User: The target is a CdiI immunity protein domain-containing protein from Pseudonocardiaceae.

Target sequence: MNDQITPHEQRTQALRDLVELRIPVRAATSALSRFNWDSEDELVPLTRGDAIRVLRGYLDQTLNTEDIQLWAESLEGRDDVGREPGFADQLTEFLFEVATPELAGPLTPELAQRWIATFSTGSTHK

Starting nanobody sequence: EVQLVESGGGLVQPGGSLRLSCAASGVTFSFQASGWFRQAPGKGREFVATHFYYTSSGRTNYADSVKGRFTISRDNAGNSVYLQMNSLRAEDTAVYYCLFNRRGKGSDIPKIIYWGQGTQVTVSS

Co-folded model of the target and the binder:
């Protein structure tokens, strides 16, 4: 574990910390702030599991609405965050809605439960 | 340059109906959503309705205060959004603004929410 970590590896770890909520959202976004948003490569995928984790945190009140919005805002539009194959549209829509309550309306328990159901069934929208 | 033009406002009696329209011009990209906010005198902006453009059918969302009375819709291209307002009440009196968004991507393409100029709706005897 004492090999020198390259800037690319450091960026990937910082992204993973945010995407997977390995540390609190504000700490993760702070740690990530020193790295570029633009990338020709996707370094870390956003998965349905990641989305479900955040939604369940909202429902059980372990994540507040402000942290969830910050999480989504910090990931939305980044070139270096990919999407789970087969679910790119749904995950992009989910991030937009959570990041943009001023247009999409507020996140509610009903909306969160609908997203969890969507991500749990494995269906893609045609 | 994107420009939004609202129309269809006016004076109507309680229980009446109005249909608002909003057209976006100067658009070279697809929107993710469009919707309506309103602002009554001396009050903050209030969410009214949103139409999402993700799928062919699109999803809608409404404020509780307008559910069952207001219907949001759009044209097939997604460059116009409409608000059908039925069973109007005095409390619906406000300036209504349409909104559209541009999706952000990377550092080069910022997310933008475009606001219309507003159209007055007055519900009065």
């Amino acid at each position: 574990m004492n090999d020198q970590i390259t800037p690319h590896e450091q960026r990937t770890q910082a992204l993973r910390d945010l995407v997977e909520l390995r540390i609190p959202v504000r700490a993760a976004t702070s740690a990530l702030s020193r790295f570029n948003w633009d990338s020709e490569d996707e370094l870390v995928p956003l998965t349905r599991g990641d989305a479900i984790r955040v939604l369940r945190g909202y429902l059980d009140q372990t994540l507040n609405t402000e942290d969830i919005q910050l999480w989504a805002e910090s990931l939305e539009g980044r070139d270096d965050v990919g999407r789970e194959p087969g679910f790119a549209d749904q995950l992009t829509e989910f991030l937009f809605e959570v990041a943009t309550p001023e247009l999409a309306g507020p996140l509610t328990p009903e909306l969160a439960q609908r997203w969890i159901a969507t991500f749990s069934t494995g269906s893609t929208h045609k | 340059e994107v420009q939004l033009v609202e129309s269809g406002g006016g004076l109507v009696q309680p229980g009446g109906s109005l249909r608002l329209s909003c057209a976006a011009s100067g658009v070279t990209f697809s929107f993710q959503a469009s919707g309506w906010f309103r602002q009554a005198p001396g009050k903050g902006r209030e969410f009214v309705a949103t139409h999402f453009y993700y799928t062919s059918s699109g999803r809608t969302n409404y404020a509780d205060s307008v559910k069952g009375r207001f219907t949001i819709s759009r044209d097939n291209a997604g460059n116009s959004v409409y608000l059908q307002m039925n069973s109007l009440r005095a409390e619906d009196t406000a300036v209504y603004y349409c909104l559209f968004n541009r999706r952000g991507k990377g550092s080069d393409i910022p997310k933008i929410i475009y606001w219309g100029q507003g159209t007055q709706v007055t519900v009065s005897s």

Model: All structures and binding outcomes here are computational estimates, and none has been measured.

User: How does the binder variant S34->V + G106->N compare with the starting design in affinity?

Model: It is predicted to fall far short. Originally, S34 in CDR1 grazes target L103, and G106 in CDR3 shares a backbone hydrogen bond with target G77. The variant cannot be placed reliably on the target, and neither mutation can be singled out. The start remains the working design.

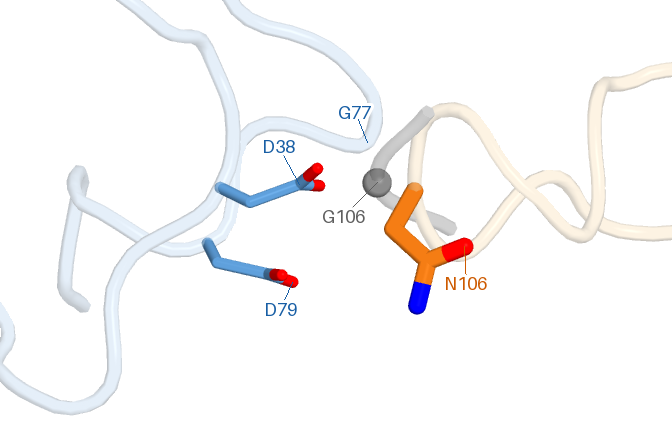
G106->N is overlaid on the earlier pose, with the old residue gray, the new one orange, and target D38, G77 and D79 blue. Throughout, dashed lines are the polar contacts of just the one model drawn; the text follows the consensus of the predictions, so the two can differ.

User: Is S34->F + Y54->R a stronger binder?

Model: No, it is predicted to be much weaker, and is dropped. Y54 in CDR2 originally lies against target E93, F96 and E97, hydrogen bonding to E97. No dependable pose emerges afterward. Both variants that enlarge S34 fare badly, which may indicate limited room, but neither isolates that change.

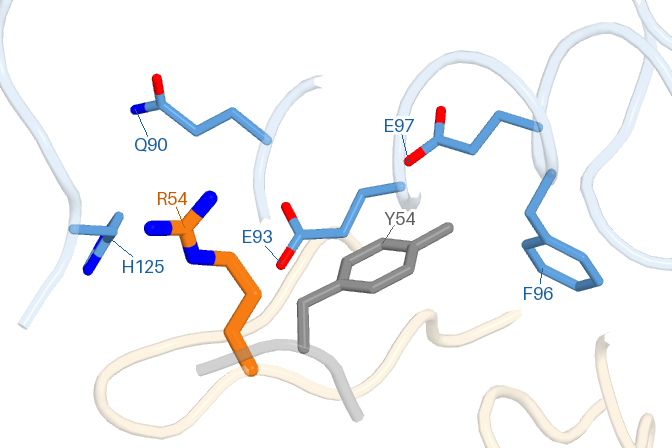
Y54->R is overlaid on the earlier pose near target E93, F96 and E97.

User: How would K105->R change engagement with the target?

Model: It weakens predicted engagement, so lysine stays. This CDR3 lysine only brushes target G77 and D79, whereas arginine forms salt bridges with target D38 and D79. However, binder S107 loses its backbone hydrogen bond to D38, and binder F47 leaves target G105. Those losses may outweigh the new charge pairs.

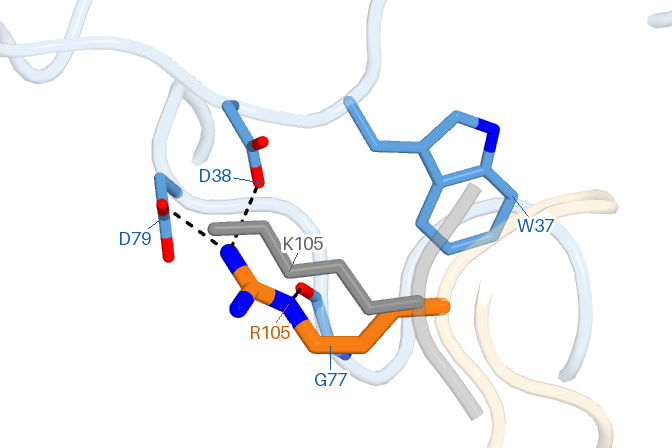
K105->R is shown in the new pose with target W37, D38, G77 and D79.

User: Assess whether S107->A damages binding.

Model: It does; predicted binding suffers, and serine stays. S107 in CDR3 hydrogen bonds to target D38 through both backbone and side chain. Alanine merely skims target W37, suggesting that the hydroxyl helps anchor this loop.

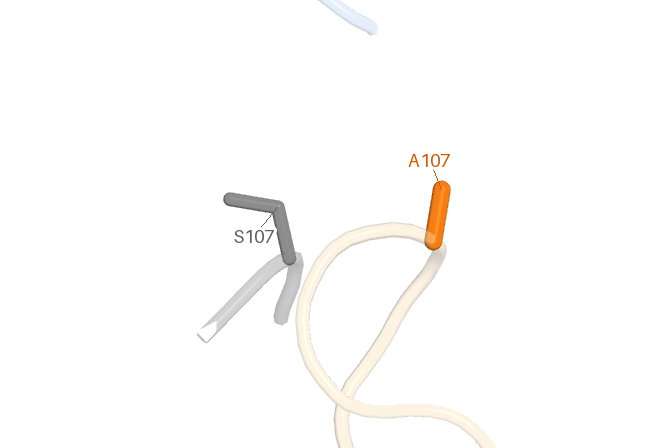
S107->A is shown with the old binder overlaid on the new pose.

User: Describe the change in predicted affinity from S107->T.

Model: Predicted affinity falls, so the mutation is dropped. Threonine keeps a hydroxyl, yet loses the bonds to target D38 and finds no lasting partner. A hydroxyl alone seems insufficient, perhaps because threonine's branching alters the loop's geometry.

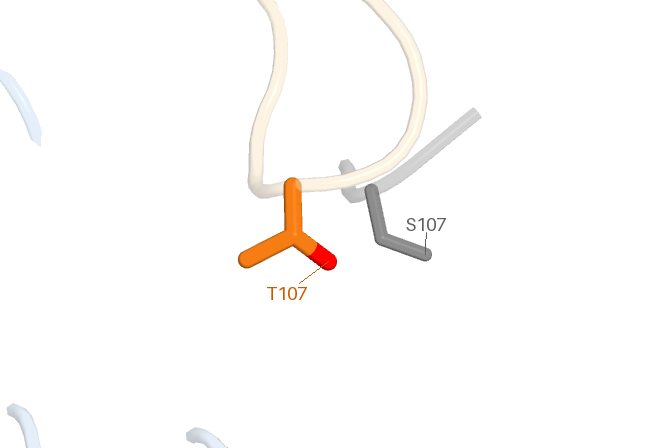
S107->T is shown in the variant's pose.

User: How does Y54->G compare with the working design?

Model: It falls short in predicted affinity and is set aside. Glycine gives up tyrosine's packing along the target helix and its hydrogen bond to target E97, leaving only a glancing contact with E93. New packing elsewhere, including binder F37 and I113 against target L103, apparently cannot replace the ring.

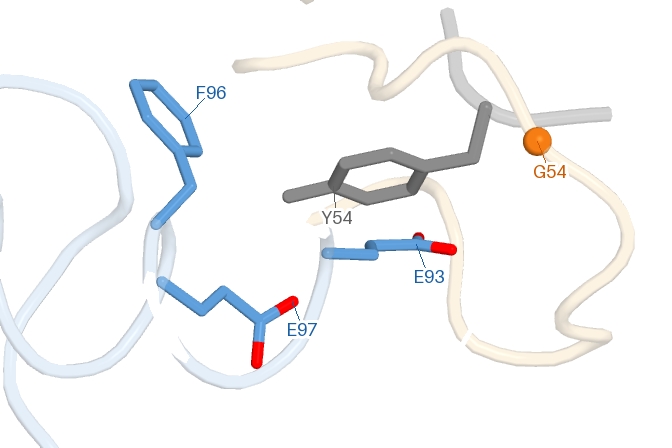
Y54->G is shown beside target E93, F96 and E97.

User: Is R103->T a stronger binder?

Model: No, it is modelled as weaker, so arginine stays. In CDR3, R103 sits near the similarly charged target R83, while threonine packs against and hydrogen bonds to target E76. That looks favorable locally. Binder N61 loses its bond to the backbone of target A104, but the contacts do not clearly explain the result.

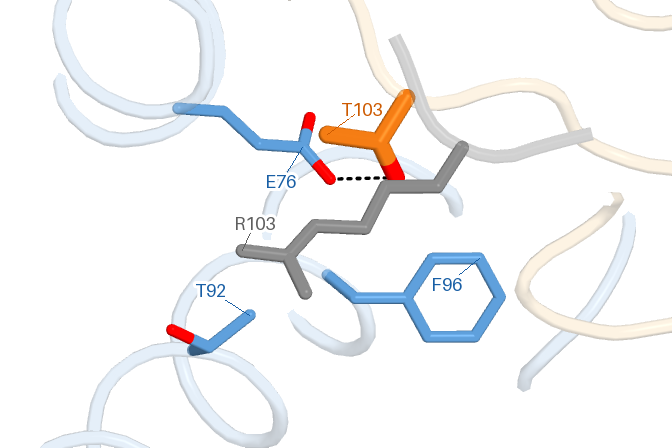
R103->T is shown with target E76, T92 and F96.

User: How would I113->Y change engagement?

Model: It leaves predicted engagement about unchanged and is not adopted. Isoleucine in CDR3 rests on target E102; tyrosine adds a hydrogen bond there and reaches target L103. Meanwhile, binder S107 loses its bonds to target D38, possibly cancelling the gain.

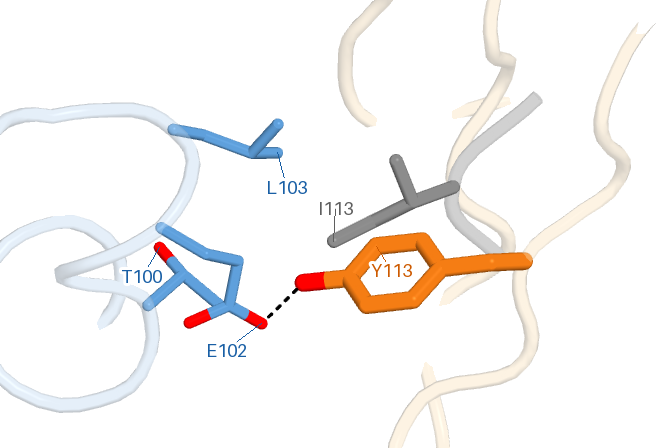
I113->Y is shown with target T100, E102 and L103.

User: Assess whether S107->D damages binding.

Model: It does; computed binding suffers, and serine stays again. Aspartate holds no stable target contact, and the backbone bond from binder G106 to target G77 also disappears. Repulsion from target D38 may contribute, but losing the D38 hydrogen bonds is the feature shared with alanine and threonine.

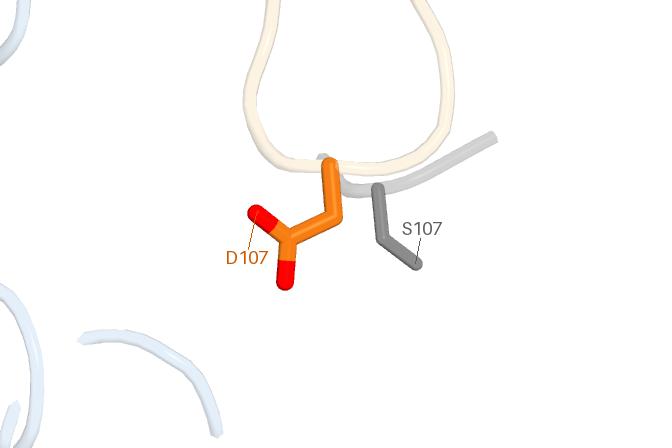
S107->D is shown with the old binder superimposed on the new pose.

User: Describe the change in predicted affinity from K111->N + I113->R.

Model: Predicted affinity falls, and neither mutation is kept. K111 in CDR3 makes a salt bridge with target E76 and a hydrogen bond to target T100; the shorter, neutral asparagine hardly reaches either. Binder R113 gains a salt bridge with target E102, and the pose shifts. Losing lysine may be the cost, though the effects cannot be separated.

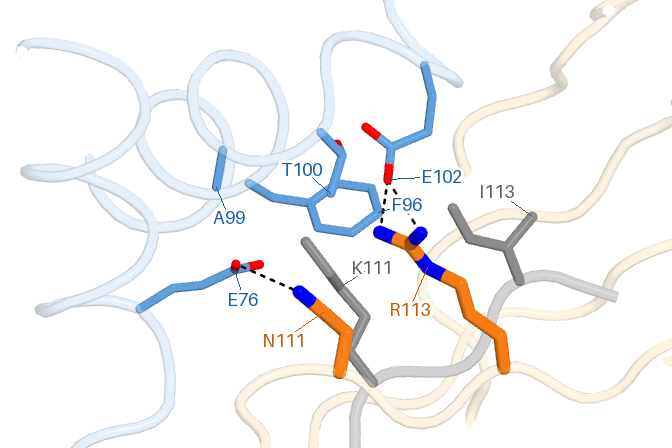
K111->N + I113->R is shown with target E76, T100 and E102.

User: How does D108->P compare with the working design?

Model: It is predicted to outperform it, and becomes the working design. Aspartate in CDR3 puts a negative charge near target D38, whereas proline nestles against target E73. The pose shifts, and binder R103 gains a salt bridge to target E76, packing against F96 and a hydrogen bond to T100. Binder S107 gives up its D38 bonds, so they appear dispensable in this arrangement. Removing charge and restricting the backbone may help the loop settle on this acidic surface.

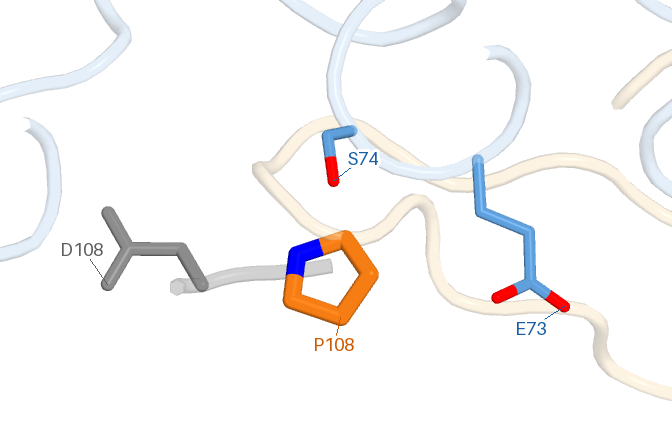
D108->P is shown in the new pose beside target E73 and S74.

User: Is K105->R + I113->Y, added to that design, a stronger binder?

Model: Yes, it is predicted to be stronger, and both mutations carry forward. Binder R105 keeps lysine's packing on target W37 and salt bridge with D79. Binder I113 has no lasting contact in this pose, while tyrosine hydrogen bonds to target E102 and packs against E102 and L103. The new contacts are tyrosine's, but the gain belongs to the pair. Neither helps alone in the starting design, so their value may depend on P108 or on each other.

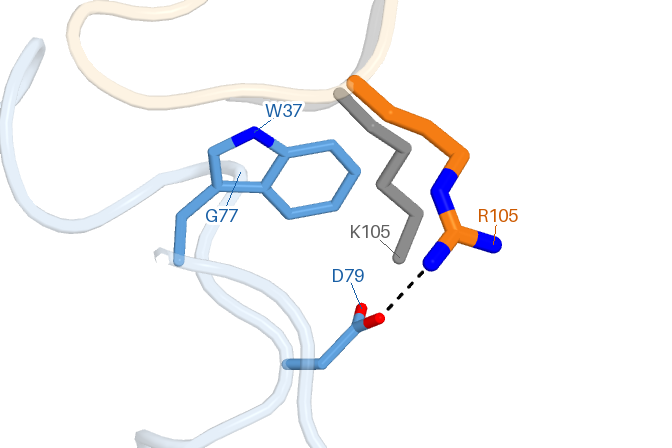
K105->R is shown with target W37, G77 and D79.

User: How would Y113->S change engagement?

Model: It weakens modelled engagement, so tyrosine stays. Serine loses the contacts with target E102 and L103 despite having a hydroxyl. The ring probably supplies both a packing surface and the reach needed for hydrogen bonding.

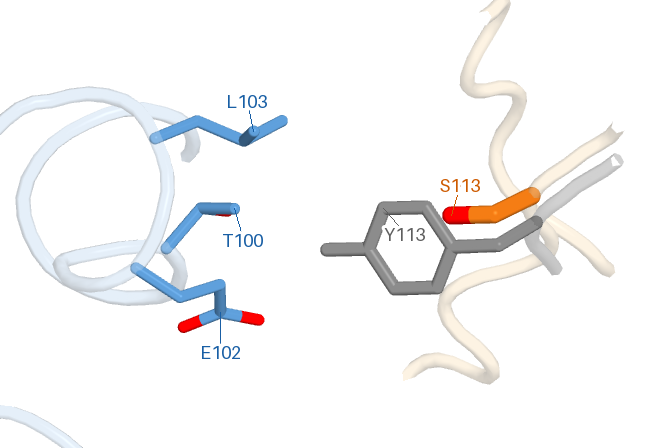
Y113->S is shown with target T100, E102 and L103.

User: Assess whether F52->Y + S56->N damages binding.

Model: It does; predicted binding suffers, and these CDR2 mutations are dropped. Binder F52 touches target F96, L103 and A104. Tyrosine trades L103 for packing and a hydrogen bond with target E97, while binder Q32 leaves F96. Neither serine nor asparagine at 56 makes a consistent contact. Lost hydrophobic packing is a plausible cause, although neither mutation is isolated.

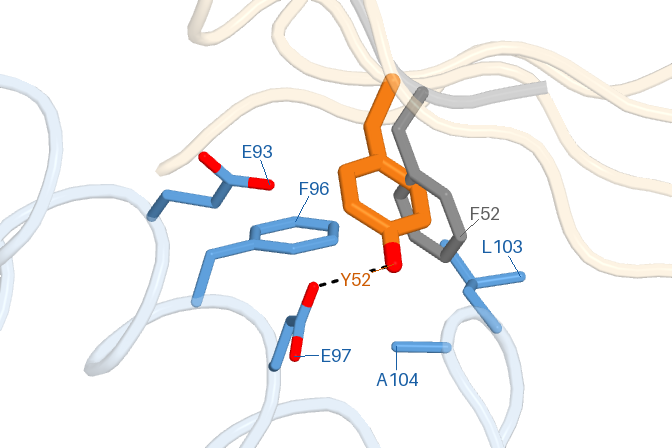
F52->Y is shown with target F96, E97, L103 and A104.

User: Describe the change in predicted affinity from S56->F + N101->G.

Model: Predicted affinity holds roughly steady, and the working design stands. Unlike serine, binder F56 reaches target D89 and Q90, while glycine in CDR3 loses N101's packing against target L103. The effects may cancel, or both may be small.

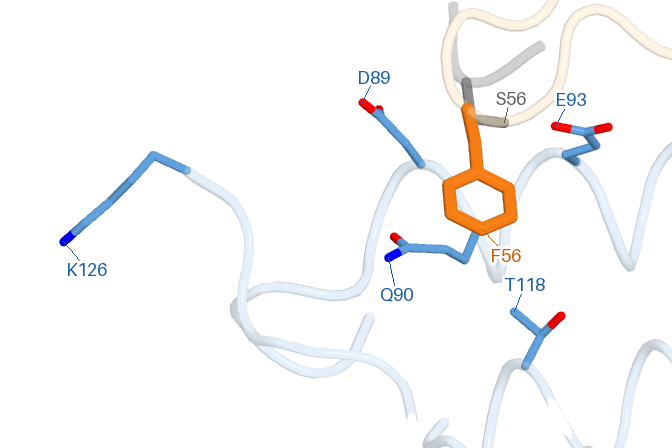
S56->F is shown near target D89, Q90 and E93.

User: Which design is best overall?

Model: The one carrying K105->R + D108->P + I113->Y, which has a confidently modelled interface and is predicted to bind far better than the start.

Final sequence: EVQLVESGGGLVQPGGSLRLSCAASGVTFSFQASGWFRQAPGKGREFVATHFYYTSSGRTNYADSVKGRFTISRDNAGNSVYLQMNSLRAEDTAVYYCLFNRRGRGSPIPKIYYWGQGTQVTVSS

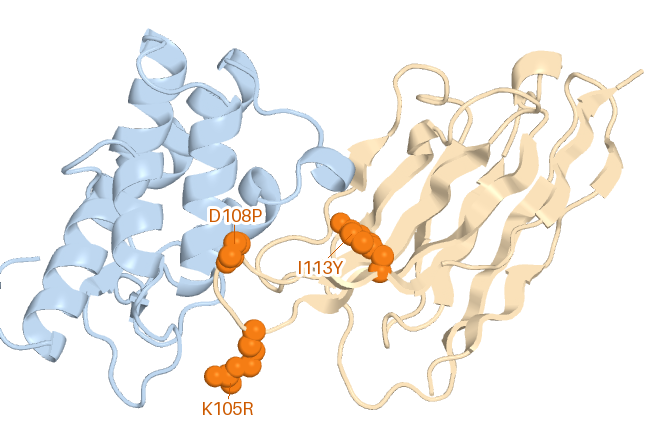
The final complex shows the target in pale blue and the binder in pale orange, with the mutated side chains as orange spheres.

User: What does this target want from a binder?

Model: The predictions favor covering a hydrophobic patch and complementing the acidic residues around it. Binder F37, F47, F52 and L99 gather on target L103, whose backbone hydrogen bonds with binder T50 and N61. Binder Q32, F52 and Y54 cover target F96. Tyrosines suit binder positions 54 and 113, combining packing with hydrogen bonds to target E97 and E102, respectively.

Long, positive side chains supply the salt bridges: binder R59 to target E97, R103 to E76, R105 to D79, and K111 to E73 and E102. In the binder's CDR3, proline is favored over aspartate at 108, and serine is preferred at 107, at least in the starting pose.

The predictions argue against small residues at binder 54 or 113 and threonine at 103. Enlarging S34, neutralizing K111 and adding a hydroxyl to F52 are also suspect, though that evidence comes only from paired mutations.